# Fitting a nanobody to a helix-turn-helix protein

A binder for this site has to satisfy two kinds of chemistry at once. The target, a helix-turn-helix domain-containing protein from Eubacteriales, offers greasy helical side chains that want to be covered, next to a short N-terminal strand and loops whose polar groups need hydrogen-bond partners if they are buried. Every effect on binding described here is estimated from modeled structures, and none has been tested in the lab.

Target sequence: MNSTIIGDRIRELRTSAGMSGRQLAEAADVSPSFISDLEKNKSNPTINTIDRICSALGITLADFFAPAGAGQDPLPPDLRRLLESARNLDPDELTTVQHLLDILNRHKS

Starting nanobody: EVQLVESGGGQVETGGSLRLSCQASGSVSSINNMAWFRQRPGKEREFVATIIIRNGSTTYGSSVKGRFTISRDNAKSTVYLQMNSLKPEDTAVYYCYADLRGGNSWGQGTQVTVSS

Folding the sequences together gives this model.
């Protein structure tokens, strides 16, 4: 299996999320040049930087390292519709929805 | 509950090689990936390499690409970090990391010192 370099992975995830480098930098509370340097493989990210990037992208650390092409298993239709509905929510609305989901998930384990 | 134990650290000259090992025990079936991070003097822990346990896909930090190789032995629940062409800048405490479905686990670290 061919290896990947972390900066290429960051760029791949960012572009898959439809974000510019500036948008990722703003969401992760870092400078745009910092994101550019990471994506050009000029530096290694720290664990804290990876956590901030994952939070900015809305993914887990496990998703961060998932192999390319792992999307062979598409979301069920209902989850896809929920995701599309959520795209237009503002941050306060998203927080409210996340709180509701946390409550519901306690019953599912 | 996953415990990680690193070994293989030590002192080596510039240009030398070391092989680190990280053995996982406990609920090892919950591990999604295992990784190495390192903490250089005065710095935060930075990414070195990771491997996805189920399919073996690897990702490397920019400063170690081509010099370090992460590999796995699933029968022993162990991952390795082969470190070649070592530089003084690689001097650090190397930590094993496991990403779990319900959390994460860190090893206690092993010191690698590369002398000029």

Residues are numbered sequentially along each chain, without an antibody numbering scheme. Target residues are always called out as such, and all others belong to the nanobody.

In the starting model, framework residues F37 and F47 together cover target I6, I47, I50 and F65. The backbones of T58 in CDR2 and neighboring Y60 pair with the target's N-terminal segment at T4 and I6, while Y97 and D99 in CDR3 rest against target L61 and A62.

1. G56→N/S57→R/T58→I is predicted to be very damaging. In the starting CDR2, G56 and S57 only graze target M1, while T58 pairs with the backbone of target T4. The candidate has no reliable modeled pose, so whether the added bulk or the lost hydroxyl groups matter more is unclear.

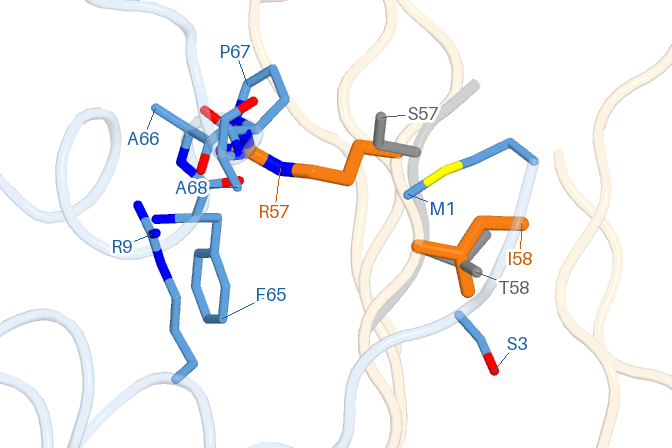
T58→I and S57→R overlaid on the earlier pose near target M1, S3 and P67, with old side chains gray, new ones orange and target residues blue. Dashes in these pictures mark polar contacts in a single prediction; the discussion ignores those that don't recur across predictions.

2. N32→F/T58→G/T59→H is computed to be strongly unfavorable. N32 in CDR1 makes only glancing contact with target A62, whereas T59 lies against target I5 and I6. No dependable pose emerges. Glycine may loosen the paired backbone, and histidine may fit poorly beside the isoleucines.

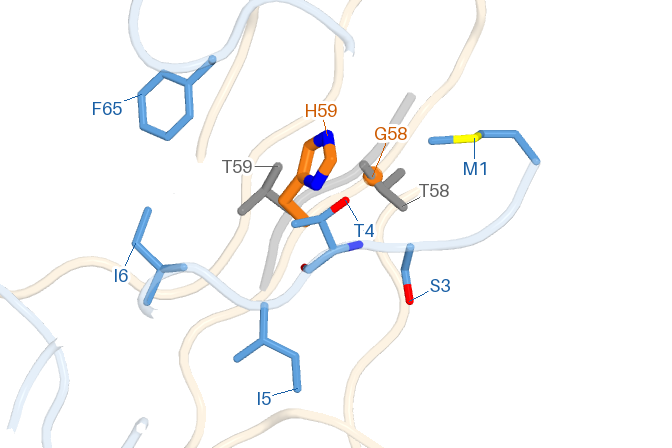
T59→H and T58→G overlaid on the earlier pose beside target T4, I5 and I6.

3. V28→T/N33→L/S57→Y is predicted to be advantageous. In CDR1, position 28 has no stable target contact before or after, but L33 settles against target F65, which asparagine only brushed. Y57 spreads across target N2, S3, T4 and P67, far beyond serine's reach. The added nonpolar surface plausibly outweighs several hydrogen bonds lost by framework S62 and S63. All three mutations are carried forward in the best design so far.

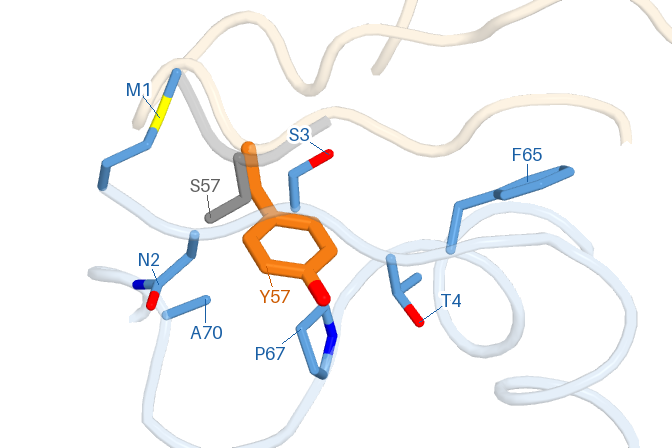
S57→Y among target N2, S3, T4 and P67.

4. For T50→D/R54→P/T58→Y, the computed effect is highly unfavorable, and the pose becomes uncertain. These CDR2 positions all have partners in the best design so far: T50 touches target F65, R54 bonds to the backbone of target G71, and T58 bonds to target N2, S3 and T4. Burying aspartate against a phenyl ring is one likely cost.

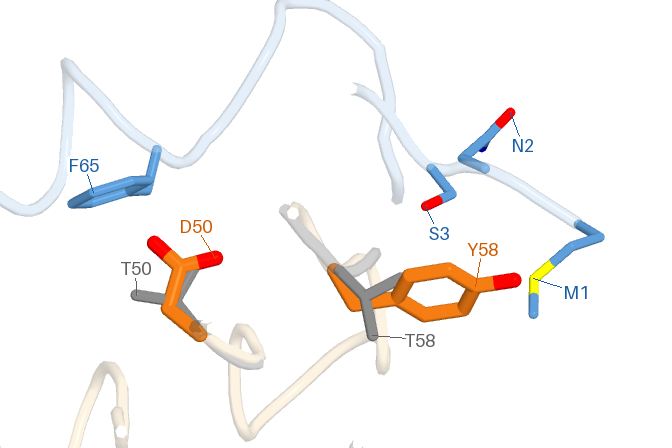
T58→Y and T50→D overlaid on the earlier pose near target N2, S3 and F65.

5. T50→I/R54→D/N55→H is predicted to be damaging. I50 still meets target F65, but D54 and H55 give up the hydrogen bonds their predecessors made to the backbone of target G71 and A70. L33 also shifts from target F65 to L61, and framework R45 loses its backbone bond to target I47, so the cost may be spread across the interface.

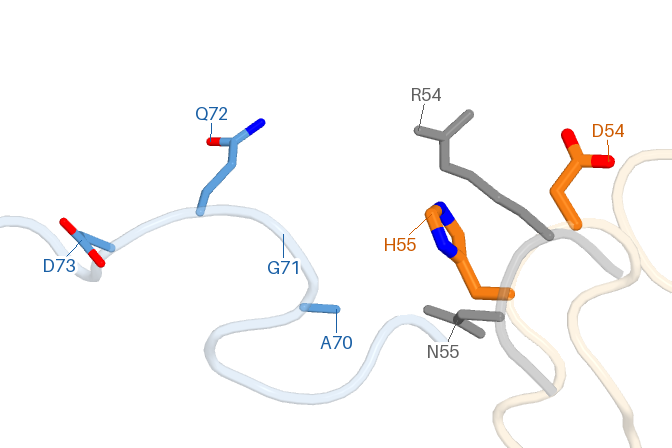
R54→D and N55→H near target A70, G71, Q72 and D73.

6. I52→Y/G56→S/D99→V is computed to be favorable. In CDR2, Y52 trades isoleucine's contact with target F65 for target A66 and P67, and proline is a good partner for an aromatic ring. S56 just reaches target N2. V99 takes aspartate's place against target L61, which probably spares the cost of burying a charge. Y97 and framework W106 also gain contact with target I47. This candidate becomes the best design so far, and all three mutations stay.

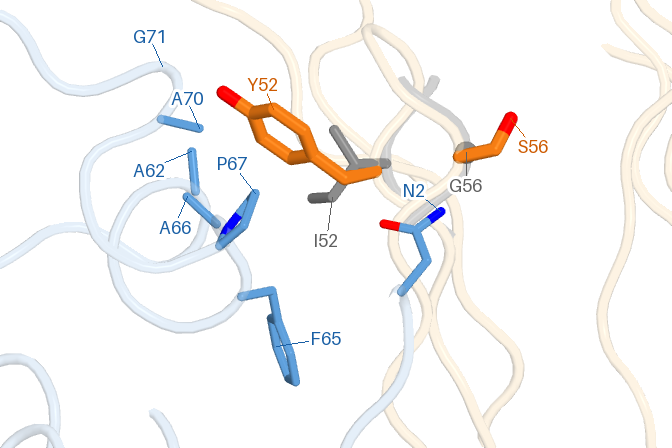
I52→Y and G56→S with target N2, F65, A66 and P67.

7. A heavily damaging effect is predicted for Y52→Q/T58→Y/T59→S. Q52 bonds to the backbone of target F65 but no longer covers target A66 and P67. Y58 keeps the backbone pairing while losing the hydrogen bond to target S3. S59 bonds to target T4 but gives up threonine's packing against target T4, I6 and F65. The new polar contacts apparently do not repay these losses.

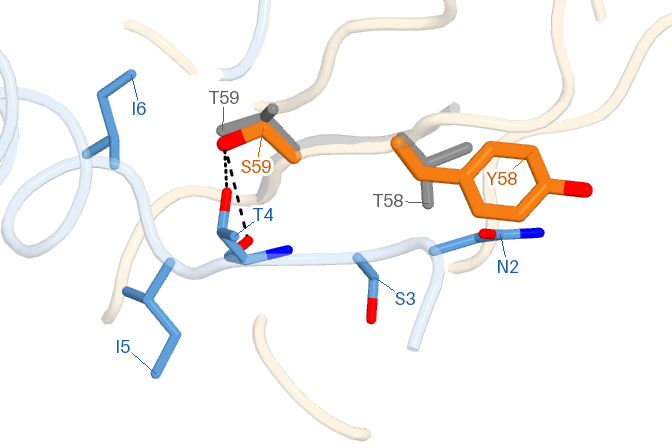
T58→Y and T59→S along target N2 through I6, with the old binder overlaid on the new pose.

8. Y52→L/R54→G/V99→I is predicted to be tolerated, with essentially no change. L52 keeps target A66 but not P67, and I99 touches target L61 as valine did. R54 is by now only skimming target G71, so glycine has little to lose. Positions 52 and 99 seem to allow some choice among hydrophobic residues. The best design so far is retained.

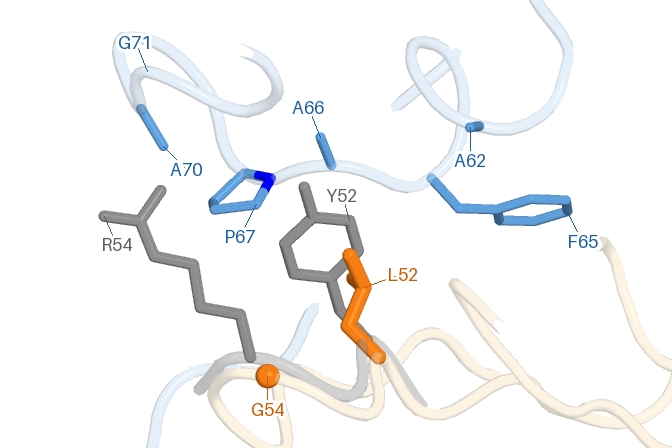
Y52→L and R54→G near target A66, P67 and G71.

9. Y57→H/T58→Q/T59→S is computed to be sharply unfavorable. H57 keeps much of tyrosine's footprint and bonds to target N2 and T4, though it loses target A66. Q58 preserves the backbone pairing without the bond to target S3, and S59 again lets go of target I6 and F65. Threonine's methyl group, absent from serine, may be what fills that space.

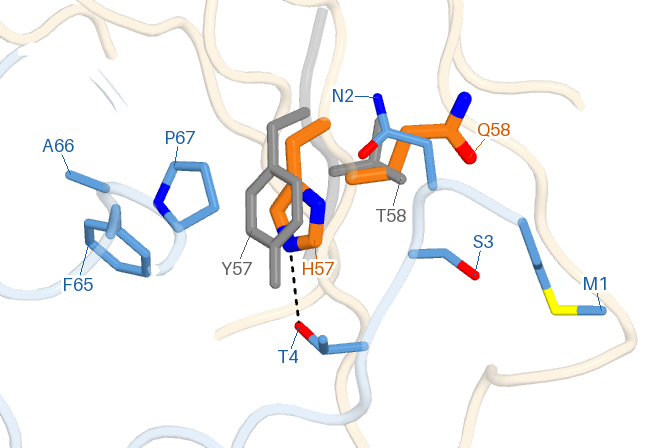
Y57→H and T58→Q beside target N2, S3, T4 and P67.

10. With L33→Y/N55→F/T58→H, the prediction is severely damaging. Y33 keeps leucine's contacts and adds hydrogen bonds to the backbone of target A62 and A66. However, F55 loses the backbone bond that N55 now makes to target N2, H58 loses the bond to target S3, and Y57 slips off target S3 and T4. A looser hold on the N-terminus is the likelier explanation.

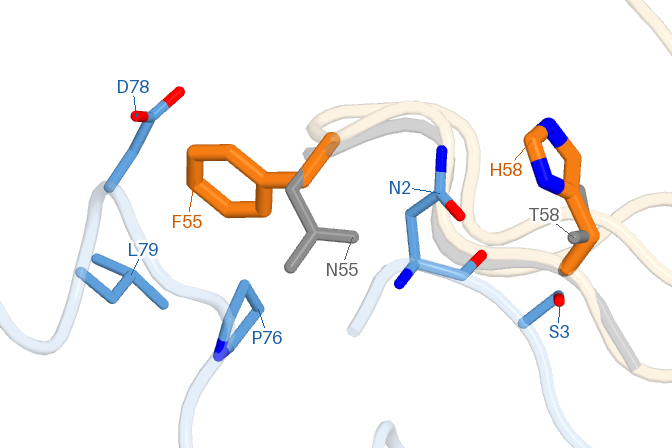
T58→H and N55→F with target N2, S3, P76 and L79, the old binder overlaid on the new pose.

11. Y52→R/R54→W/S56→H is computed to be unfavorable. R52 gives up target P67 but keeps A66, bonds to the backbone of target A62 and forms a salt bridge with target D73. W54 reaches target P74, and H56, like serine, only grazes target N2. These contacts look attractive and do not readily explain the result, although stripping water from arginine can be costly.

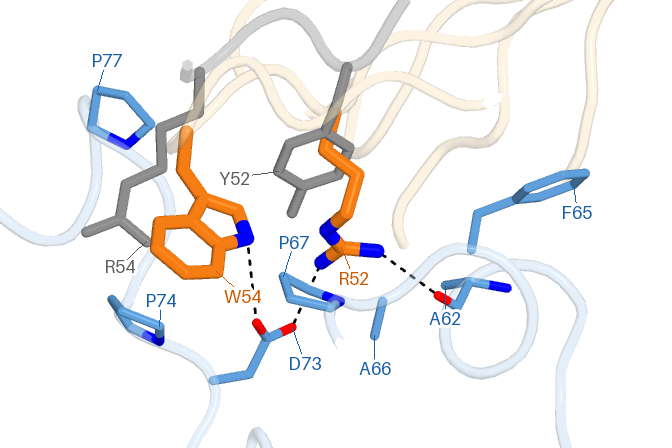
Y52→R and R54→W near target A62, A66, D73 and P74.

12. Y52→F/T58→V/Y97→E is predicted to be deeply damaging, with no trustworthy pose. Phenylalanine keeps the ring that covers target A66 and P67, and valine mimics T58's shape without a hydroxyl for target S3. The harshest change chemically is glutamate, which puts a charge where Y97 meets target I47 and L61.

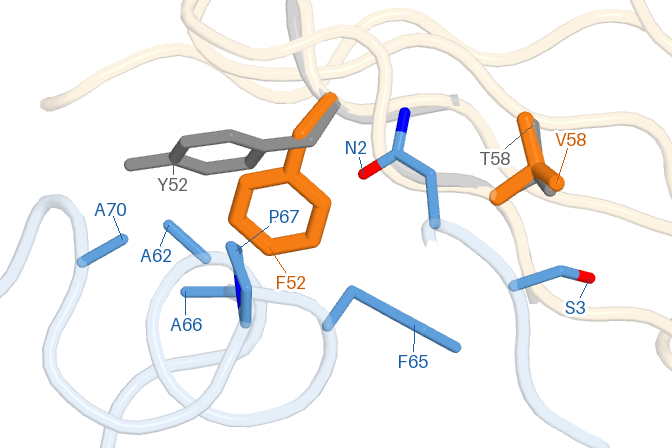
Y52→F and T58→V overlaid on the earlier pose near target N2, S3, A66 and P67.

13. The computed effect of L33→W/Y97→K/V99→Y is also very unfavorable. The original residues together cover target I47, L61, A62 and F65, and the candidate finds no convincing pose. Two large rings may crowd this patch, and lysine suggests that a positive charge at 97 suits it no better than a negative one.

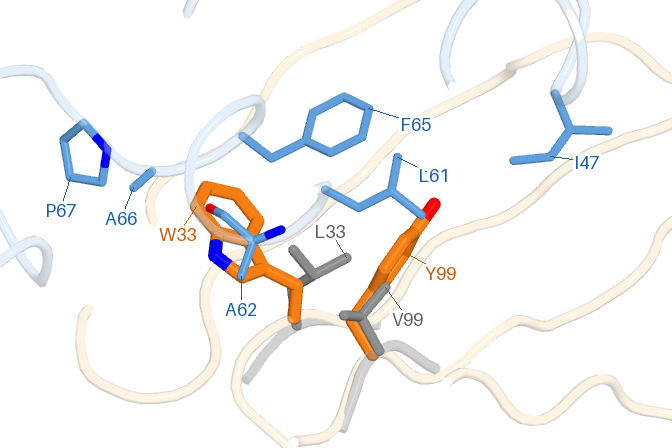
L33→W and V99→Y overlaid on the earlier pose beside target L61, A62 and F65.

14. L33→H/Y57→D/T59→N is predicted to be markedly damaging. H33 keeps leucine's partners and bonds to the backbone of target F65 and A66. D57 retains only target N2 and P67 from tyrosine's broad footprint. N59 bonds to target T4 and I6 but leaves target F65, and Y97 loses target L61. Again, extra hydrogen bonds seem a poor exchange for packing.

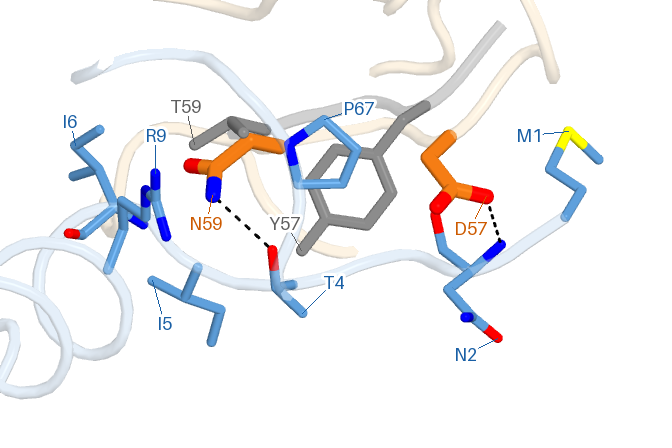
Y57→D and T59→N with target N2, T4, I6 and P67.

15. T50→L/N55→R/T58→H is computed to be strongly unfavorable. It alters the residue resting on target F65 along with two that bond to target N2. Longer side chains may not fit at these positions, but the pose is too uncertain to assign blame.

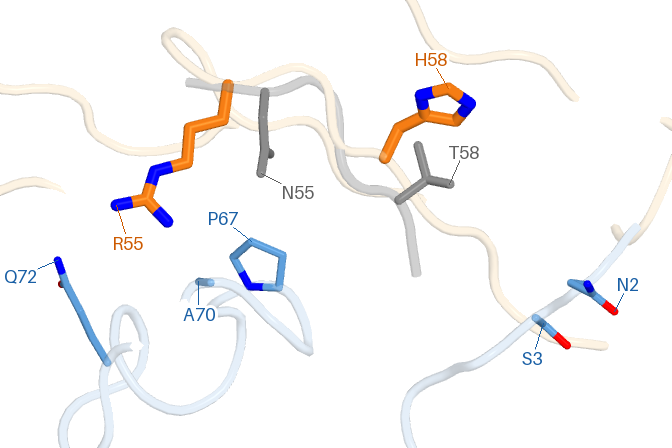
T58→H and N55→R near target N2, S3 and P67.

16. T50→V/S56→P/T58→Y is predicted to be damaging. V50 still contacts target F65, and P56 skims target N2 as serine did. Y58 maintains the backbone pairing and leans on target N2 and S3, but the hydrogen bond to target S3 disappears and Y57 loses target S3 and T4. Bulk at 58 may displace its neighbor.

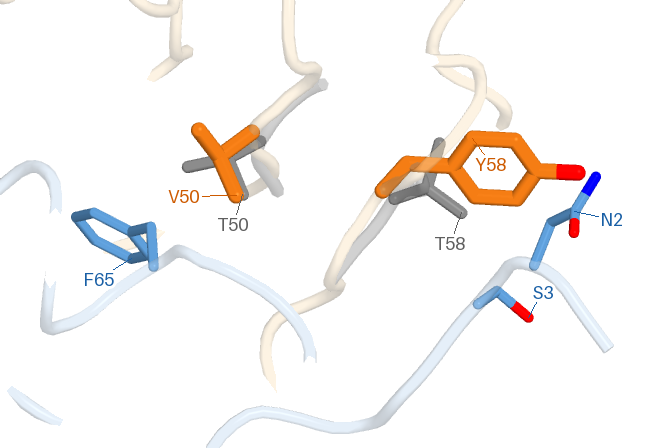
T58→Y and T50→V beside target N2, S3 and F65.

17. For L33→F/T58→N/T59→R, the computed outcome is highly unfavorable. F33 adds target A66 to leucine's contacts, but N58 loses the backbone pairing and only brushes target S3 and T4. R59 bonds to the backbone of target F65 and A66 while bringing its positive charge close to target R9. Repulsion and the broken pairing probably both contribute.

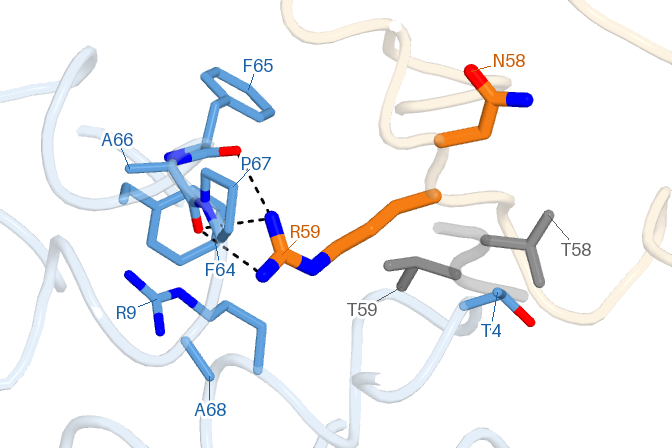
T59→R and T58→N near target T4, R9, F65 and A66.

The best design overall is candidate 6, which carries V28→T/N33→L/I52→Y/G56→S/S57→Y/D99→V. It is predicted to be far more favorable than the starting nanobody, and its interface is modeled with confidence.

Final nanobody: EVQLVESGGGQVETGGSLRLSCQASGSTSSINLMAWFRQRPGKEREFVATIYIRNSYTTYGSSVKGRFTISRDNAKSTVYLQMNSLKPEDTAVYYCYAVLRGGNSWGQGTQVTVSS

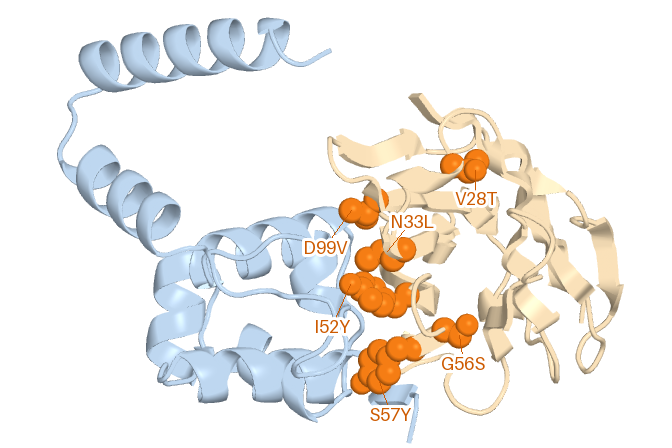
The final complex, with the target pale blue, the binder pale orange and side chains that differ from the start as orange spheres.

What does this target want from a binder? The predictions favor hydrophobic cover for its helices. Framework F37, F47 and W106, never varied here, cover target I6, I47, I50 and F65 between them. Around them, the favored residues are leucine at 33 against target A62 and F65, tyrosine at 97 against target I47 and L61, and valine or isoleucine at 99. Position 52 appears to suit tyrosine or leucine over target A66, while tyrosine at 57 spans the target's N-terminus and P67.

Along that N-terminus, the predictions favor backbone pairing through positions 58 and 60, with small threonines at 58 and 59. The first bonds to target S3, and the second nestles against target T4, I6 and F65. Every candidate that replaces either one, or T50, is computed to be worse, although mutations always come in threes and no single effect is isolated.

The changes to avoid, by these predictions, are charges against the hydrophobic patch, a positive side chain at 59 near target R9, aromatic bulk at 33 or 58, and hydrogen bonds gained at the expense of close packing.